# Variants of an antibody Fv against ribosome-binding factor A

A protein surface rich in charged side chains poses a particular problem for a binder: each charge it buries loses contact with water and needs a suitable partner in return. The site considered here, on ribosome-binding factor A from Planctomycetota, combines arginine-rich helices with loops in which acidic and basic residues lie side by side. The structures and outcomes described below are predictions from a model, and none has been checked by experiment.

Target sequence: MSSRRLLKAAEAIREVVANAIVTEVRDPRVRDVTVIGVEVSPDMREAKVKVSVMGDETQKNLSLRGLQNSAGFLQSKIANRMDTRYTPKLRFEVDRGQENAMTVSEILARIQQEKEGATDDRDQNDSGEDATPHSND

Starting Fv: VH: EVQLVQSGAEVKKPGESLKISCKGSGYDIINSAIGWVRQMPGKGLEWMGLIYLVSSDTEYSPSFQGQVTISADKSITTAYLQWSSLKASDTAMYYCARENYDDPQTIDSWGQGTLVTVSS VL: DIVMTQTPLSSPVTLGQPASISCRSSQSLESEIDGNSLSWLQQRPGQPPRLLIYEGTNRFSGVPDRFSGSGAGTDFTLKISRVEAEDVGVYYCMQNKKEPITFGGGTKVEIK

Structure prediction before any mutation:
């Protein structure tokens, strides 16, 4: 019963945040962001929003900062939708697990074409640190 | 077994301070808040506010904001309701109640009450 | 603040006969997350309140099955199918959807 309540809350938050990112958030740092999942604390006071961000580590960090700057706006949208006694405080994080899976899939495709393995971000413990750098960071 | 045991009845004069207690047992504090409810003689129930036991965050009814202080000592699972200066209009029965925010999500346990009488 | 209005204020009932108590809220108590945040409480003479019904319809542990709750949104009903002597007291509806938590004015059930 508590698990079902938490799942309903997580899905409502996911729907609101995903839609608002596309249609209402104007922060230019928030782009190419996909909401992967939401985890709500048992007391309904916090919600962890996992996102996937297309781009290198610099773009991921910029999008995360933009999402955190938009958190108050997003929380007002969630409060209206959930209509519950408390609105969970949003915390954003980049989910690097799904992106690692996509990177492995891309590498396997390249290996089939080129017949050689290539070093990728997943083979390094600091996967976000080794992204191909842009000249401006 | 879930129990809320309140401190005993109080007879006070206007202007005196008072702190009454509510000791809880038999429940998980992680999903609990302790609320305080006033019942004036012959009247209904009025929610005064609550304290979340894990975070110690308090919430007050606007009618009681600034008139009482709600606090807790988590080490002994005890909540308190406190007046700095009592008025005759504070004469009432005061209940503590456990709000469960898991299942069932409501006030599901009540203390026995503390009668507070304030008269000159 | 969500205003809770109970009717009747007094319900004298012949022993063994049914009683029905209505509660209306000034705002919907329903949400997709928590359902209907409406509870029914019983306060016997000289005793603290006790929980009977939560989420509009669910009977709390240890509550006899002669007590039932129905309704949704803004209109809720508590029914006692066969009133017993021990059911004498004041019944309150309570909402915990929004702070402050608010109560109905109470309905006194007595044996006539």
């Amino acid at each position: 019963m508590s698990s079902r309540r938490l799942l309903k809350a997580a899905e409502a938050i996911r729907e609101v945040v995903a839609n608002a990112i596309v249609t209402e958030v104007r922060d230019p740092r928030v782009r190419d962001v996909t909401v992967i999942g939401v985890e709500v604390s048992p007391d309904m006071r916090e919600a962890k929003v996992k996102v996937s961000v297309m781009g290198d580590e610099t773009q991921k960090n910029l999008s995360l900062r933009g999402l955190q700057n938009s958190a108050g706006f997003l929380q007002s949208k969630i409060a209206n939708r959930m209509d519950t006694r408390y609105t969970p405080k949003l915390r954003f994080e980049v989910d690097r697990g799904q992106e690692n899976a996509m990177t492995v899939s891309e590498i396997l495709a390249r290996i089939q074409q080129e017949k050689e393995g290539a070093t990728d971000d997943r083979d390094q413990n600091d996967s976000g640190e080794d992204a191909t750098p842009h000249s401006n960071d | 077994e879930v129990q809320l045991v309140q401190s005993g009845a109080e007879v006070k004069k206007p202007g005196e301070s008072l702190k009454i207690s509510c000791k809880g047992s038999g429940y998980d504090i992680i999903n609990s808040a302790i609320g305080w409810v006033r019942q004036m003689p012959g009247k209904g129930l009025e929610w005064m506010g609550l304290i979340y036991l894990v975070s110690s965050d308090t919430e007050y009814s606007p009618s009681f904001q600034g008139q009482v202080t709600i606090s807790a000592d988590k080490s002994i699972t005890t909540a308190y309701l406190q007046w700095s200066s009592l008025k005759a209009s504070d004469t009432a029965m005061y209940y503590c109640a456990r709000e469960n925010y898991d299942d069932p999500q409501t006030i599901d346990s009540w203390g026995q009450g503390t009668l507070v009488t304030v008269s000159s | 603040d969500i205003v809770m209005t109970q009717t009747p204020l007094s319900s004298p009932v012949t022993l063994g006969q049914p009683a029905s108590i209505s509660c209306r809220s000034s705002q919907s108590l329903e949400s997709e997350i928590d359902g209907n945040s409406l509870s029914w409480l019983q306060q016997r003479p000289g005793q603290p309140p006790r929980l009977l019904i939560y989420e509009g319809t669910n009977r709390f542990s240890g509550v006899p099955d002669r007590f039932s709750g129905s309704g949704a949104g803004t209109d809720f009903t508590l029914k006692i199918s066969r009133v017993e002597a021990e059911d004498v007291g004041v019944y309150y509806c309570m909402q915990n959807k929004k702070e402050p938590i608010t109560f109905g004015g109470g309905t006194k059930v007595e044996i006539k």

Binder residues carry the prefix HC (heavy chain) or LC (light chain), and residues without a prefix belong to the target. Numbering is sequential along each chain. The starting Fv cannot be placed reliably on the target.

## Trial 1: LC E32→D

The mutation LC E32→D, in CDR-L1, is predicted to leave binding about the same. It keeps the negative charge and shortens the side chain by one methylene group. Neither version gives a reliable complex, so there are no contacts to compare, and the starting design is retained.

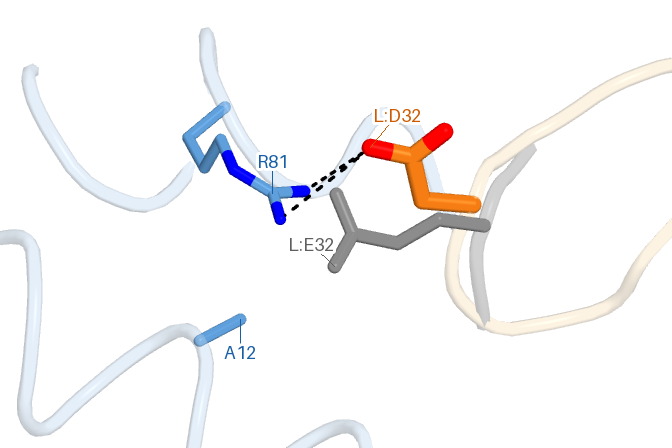
LC E32→D near target A12 and R81, with the old side chain in gray, the new one in orange and target residues in blue. Each close-up shows one of several predicted models, with close polar atoms joined by dashes; only those that persist from model to model count as bonds in the text.

## Trial 2: HC Q105→N and LC E99→A

Together, HC Q105→N in CDR-H3 and LC E99→A in CDR-L3 are expected to enhance affinity. The Fv now takes up a defined position, with HC N105 resting against R5 and LC A99 just reaching R85. The shorter side chains may fit more easily beside these arginines, although their contributions cannot be separated. Both mutations are carried forward.

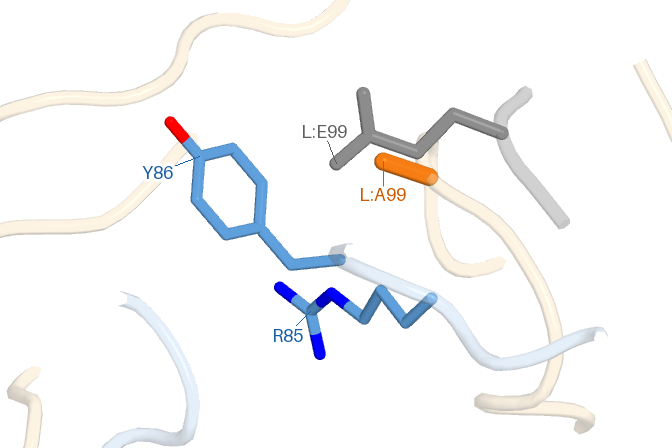
LC E99→A beside target R85 and Y86.

## Trial 3: LC S31→T

With LC S31→T in CDR-L1, the Fv is predicted to bind worse than the best design so far. The serine lightly contacts M82, D83 and T84, whereas threonine grazes only M82 and D83. Elsewhere, LC K98 loses its salt bridge to D83, and HC Y52 no longer lies against D43. The added methyl group may alter the shape of the loop enough to shift the Fv. Serine is kept.

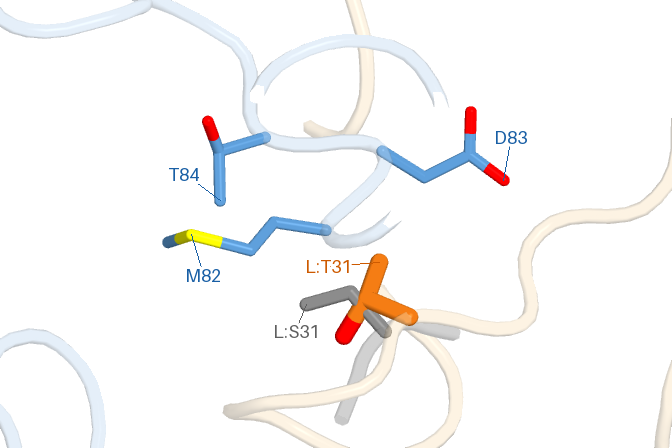
LC S31→T with target M82, D83 and T84.

## Trial 4: LC E30→A

LC E30→A, also in CDR-L1, is expected to have little effect on affinity. Glutamate and alanine both make only marginal contact with D83, which suggests that this side chain and its charge contribute little to the interface. The mutation is not adopted.

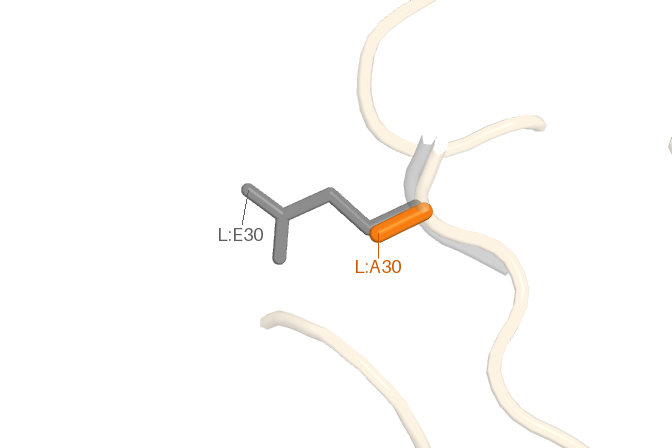
LC E30→A, with no target residue near enough to be shown.

## Trial 5: HC S55→M and LC K98→E

Combining HC S55→M in CDR-H2 with LC K98→E in CDR-L3 is predicted to weaken binding greatly. Beforehand, HC S55 brushes D43 and LC K98 forms a salt bridge with D83; afterwards, the complex is too uncertain to interpret. Repulsion between the new glutamate and D83 is a plausible cause, but the larger methionine may also contribute. Neither mutation is kept.

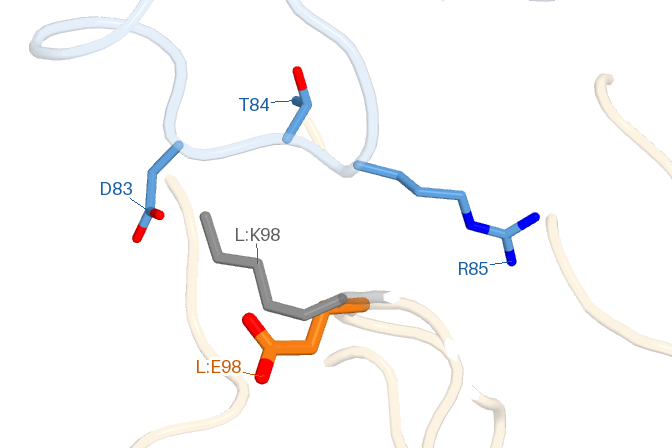
LC K98→E near target D83, T84 and R85.

## Trial 6: LC S31→Y

A large reduction in affinity is expected from LC S31→Y. Serine sits at the edge of contact with M82, D83 and T84, and with tyrosine in its place the Fv has no dependable binding position. There is probably too little room here for an aromatic ring. The best design so far is unchanged.

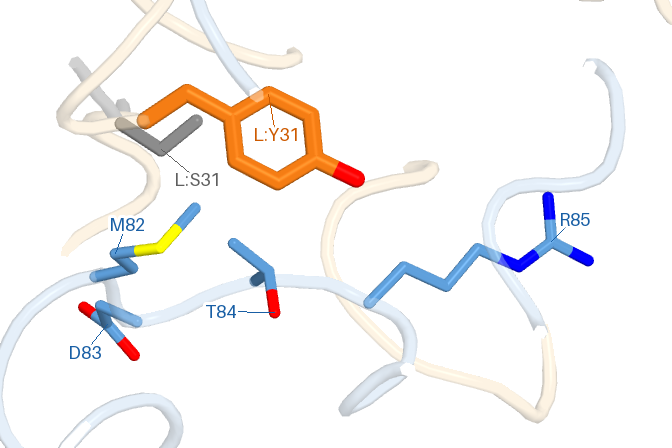
LC S31→Y alongside the target segment from M82 to R85.

## Trial 7: HC I30→L

The variant carrying HC I30→L in CDR-H1 is predicted to bind about as well as the best design so far. Isoleucine packs against P42, while leucine only skims P42 and D43, and the contact between HC Y52 and D43 is lost. The looser packing appears to cost little. Isoleucine stays.

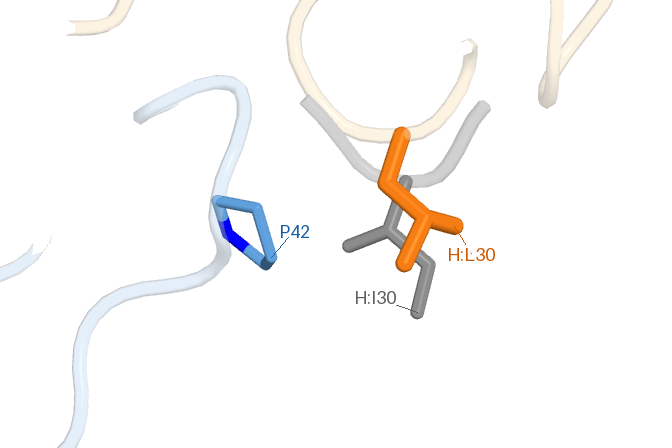
HC I30→L next to target P42.

## Trial 8: HC E99→W

In CDR-H3, HC E99→W is predicted to weaken binding. The glutamate forms a salt bridge with R85. Tryptophan can lie against the same arginine but cannot balance its charge, and packing seems an inadequate substitute for the ion pair. The glutamate is retained.

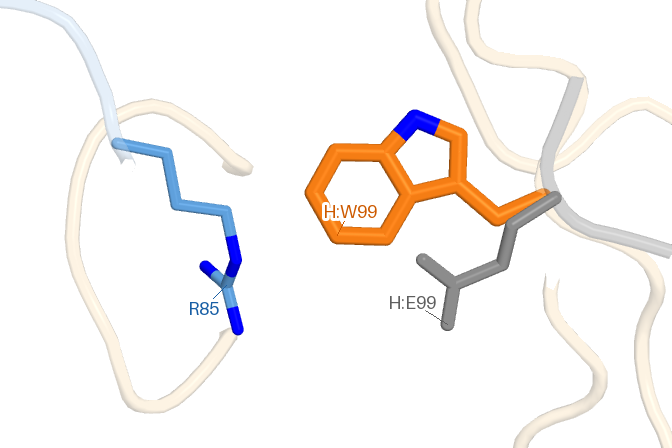
HC E99→W with target R85.

## Trial 9: HC D102→S and HC N105→E

The paired CDR-H3 mutations HC D102→S and HC N105→E are expected to reduce affinity. HC D102 packs against S3, whereas serine makes only glancing contact with S3 and R5. HC E105 still rests on R5 but forms no salt bridge, despite its opposite charge.

Further away, LC D34 loses its packing against R5, LC K97 loses its backbone hydrogen bond with R85, and HC Y52 exchanges contact with D43 for contact with Y86. This pattern suggests a broader shift of the interface, which cannot be assigned to either mutation alone. Both are set aside.

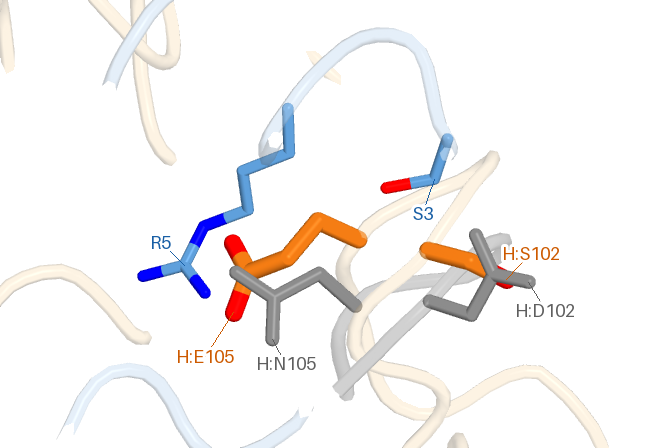
HC D102→S and HC N105→E near target S3 and R5.

## Trial 10: HC I30→R and LC N96→D

No appreciable change in binding is predicted for HC I30→R in CDR-H1 together with LC N96→D in CDR-L3. Arginine packs against P42 as isoleucine does, and HC N31 joins that contact. LC D96, like the asparagine it replaces, scarcely reaches R85. Neither new charge forms a salt bridge with the target, which may explain the neutral result. The pair is not carried forward.

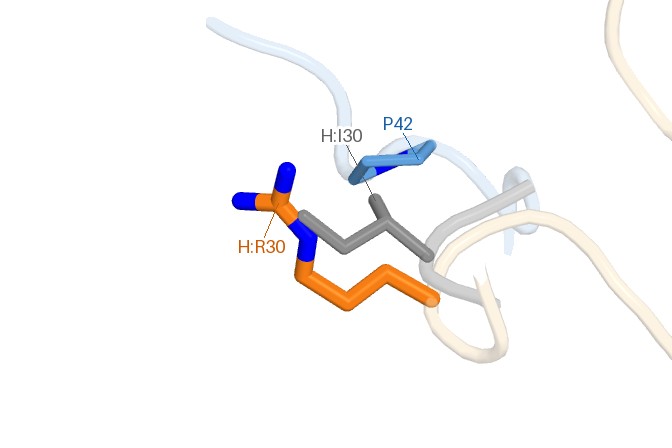
HC I30→R beside target P42.

## Trial 11: LC S31→G

The Fv with LC S31→G is predicted to bind far worse. In place of the light contacts of serine with M82, D83 and T84, there is no well-defined complex. Crowding cannot explain this, but glycine may make the loop too flexible. Taken with threonine and tyrosine, the result suggests that serine supports a particular loop shape, a role its sparse contacts do not reveal. It is again retained.

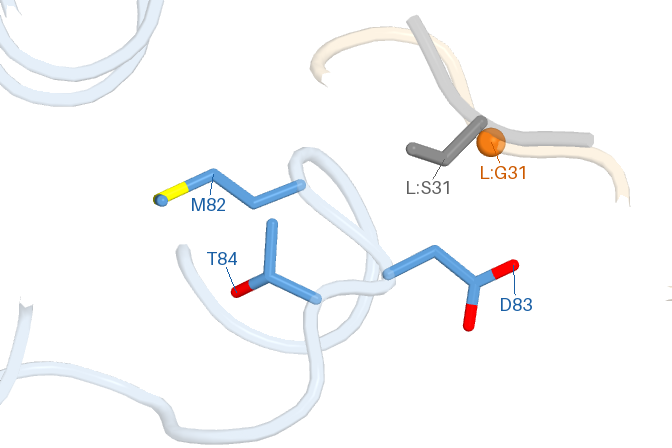
LC S31→G near target M82, D83 and T84.

## Trial 12: LC D34→W

LC D34→W in CDR-L1 is expected to reduce affinity sharply. The aspartate both packs against R5 and forms a salt bridge with it, while the tryptophan variant cannot be positioned with confidence. Loss of the ion pair, the bulk of the indole ring, or both could be responsible. The mutation is discarded.

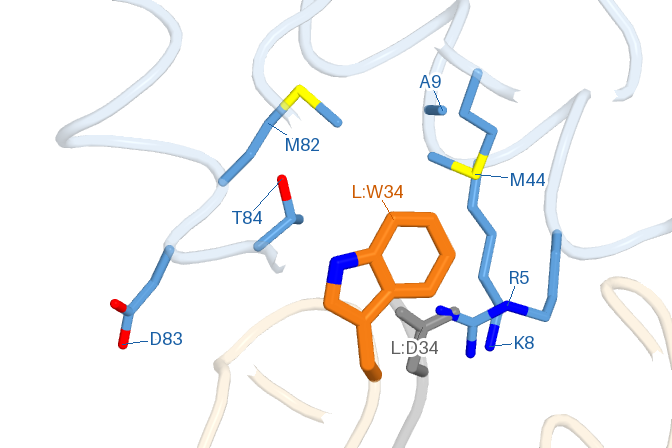
LC D34→W among target residues including R5, K8, A9, M44 and M82.

## Trial 13: LC A99→N

LC A99→N, at the CDR-L3 position altered in trial 2, is predicted to strengthen binding. Where alanine only just reaches R85, asparagine packs against it and forms a hydrogen bond. The heavy chain also gains contacts: a backbone hydrogen bond between HC I30 and D43, packing of HC N31 against P42, and a salt bridge from HC E59 to R45.

A compact, neutral amide may offer R85 a polar partner in a geometry that the original, longer glutamate cannot match. This variant becomes the best design so far.

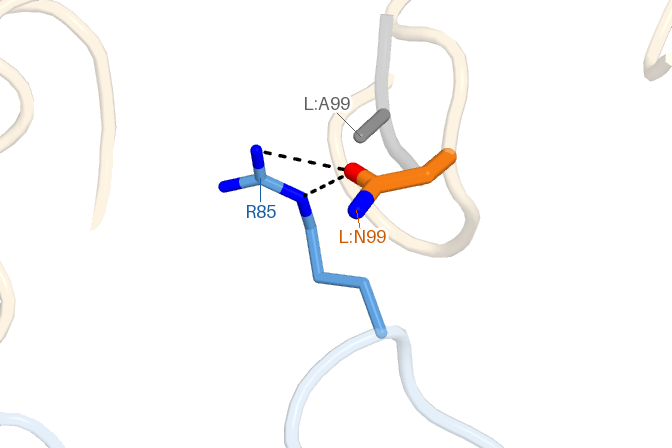
LC A99→N with target R85.

## Trial 14: HC N105→P

Binding is predicted to weaken greatly with HC N105→P. In the best design so far, this asparagine both hydrogen-bonds to R5 and packs against it; proline keeps only the packing. HC Y101 also loses its backbone hydrogen bond to R5, and the contacts of HC I30 with D43 and HC N31 with P42 disappear, although HC D103 gains contact with R5. Proline cannot donate a hydrogen bond, and its rigid ring probably distorts CDR-H3. Asparagine is kept.

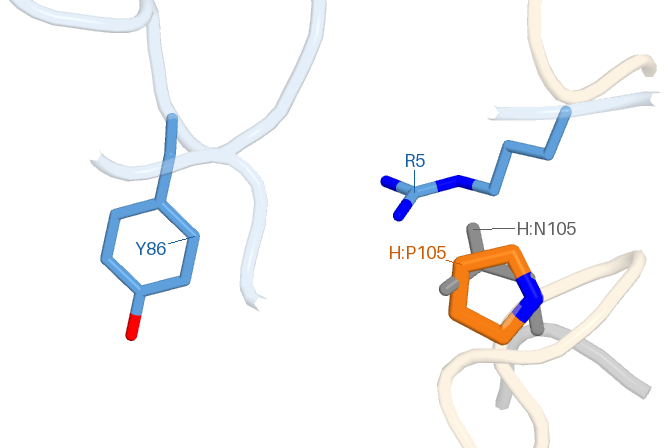
HC N105→P near target R5 and Y86.

## Trial 15: HC Y52→R

HC Y52→R in CDR-H2 is expected to enhance affinity. Tyrosine lies against D43 and R45. Arginine keeps the packing against R45 and forms a salt bridge with D43, although it brings its own positive charge close to that of R45.

New hydrogen bonds link HC E59 to Y86, HC Y101 to R45, and LC K97 to the backbone of D83. In exchange, HC I30 loses its backbone bond with D43, HC D57 its salt bridge with R45, and LC K98 its packing against D83. The gains apparently outweigh these losses and any repulsion, and the mutation is adopted.

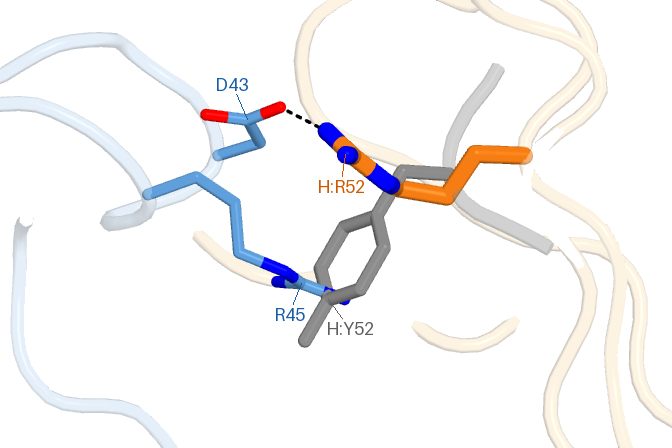
HC Y52→R beside target D43 and R45.

## The design with HC Y52→R, HC Q105→N and LC E99→N

The variant from trial 15 ranks highest in the series and is predicted to bind far better than the starting Fv, with a confidently modelled interface.

Final Fv: VH: EVQLVQSGAEVKKPGESLKISCKGSGYDIINSAIGWVRQMPGKGLEWMGLIRLVSSDTEYSPSFQGQVTISADKSITTAYLQWSSLKASDTAMYYCARENYDDPNTIDSWGQGTLVTVSS VL: DIVMTQTPLSSPVTLGQPASISCRSSQSLESEIDGNSLSWLQQRPGQPPRLLIYEGTNRFSGVPDRFSGSGAGTDFTLKISRVEAEDVGVYYCMQNKKNPITFGGGTKVEIK

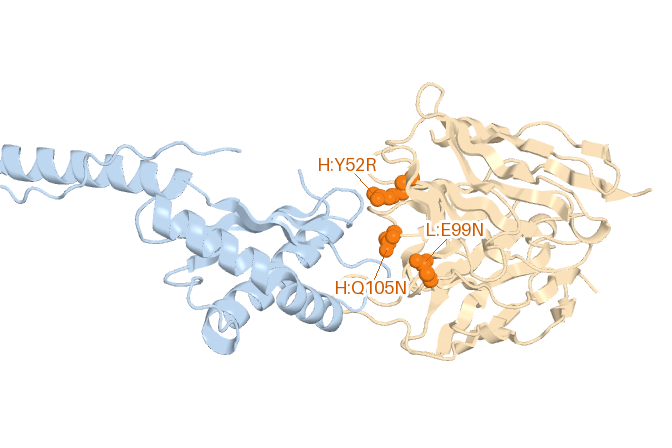
The whole final complex, with the target in pale blue, the binder in pale orange and the side chains that differ from the start as orange spheres.

## What the target asks of a binder

The predictions favor acidic side chains placed to pair with the target's arginines: LC D34 with R5, HC E99 with R85, HC E59 with R45, LC E32 with R81 and LC E55 with R4. The target's aspartates take basic partners, HC R52 for D43 and LC K97 for D83. Compact amides suit HC position 105 and LC position 99, where they hydrogen-bond to R5 and R85, respectively. Broader packing comes from two residues that no trial varies, LC I33 against K8, A9, M82 and T84, and HC Y101 against D43, R45 and Y86.

Position 30 of each chain tolerates the substitutions tried, whereas LC position 31 favors serine over both larger and smaller alternatives. The predictions argue against replacing salt-bridging carboxylates with tryptophan, against proline at HC position 105 and, less certainly, against reversing the charge of LC K98. Overall, they favor a charged side chain where it can reach an opposite charge without disturbing the loops around it.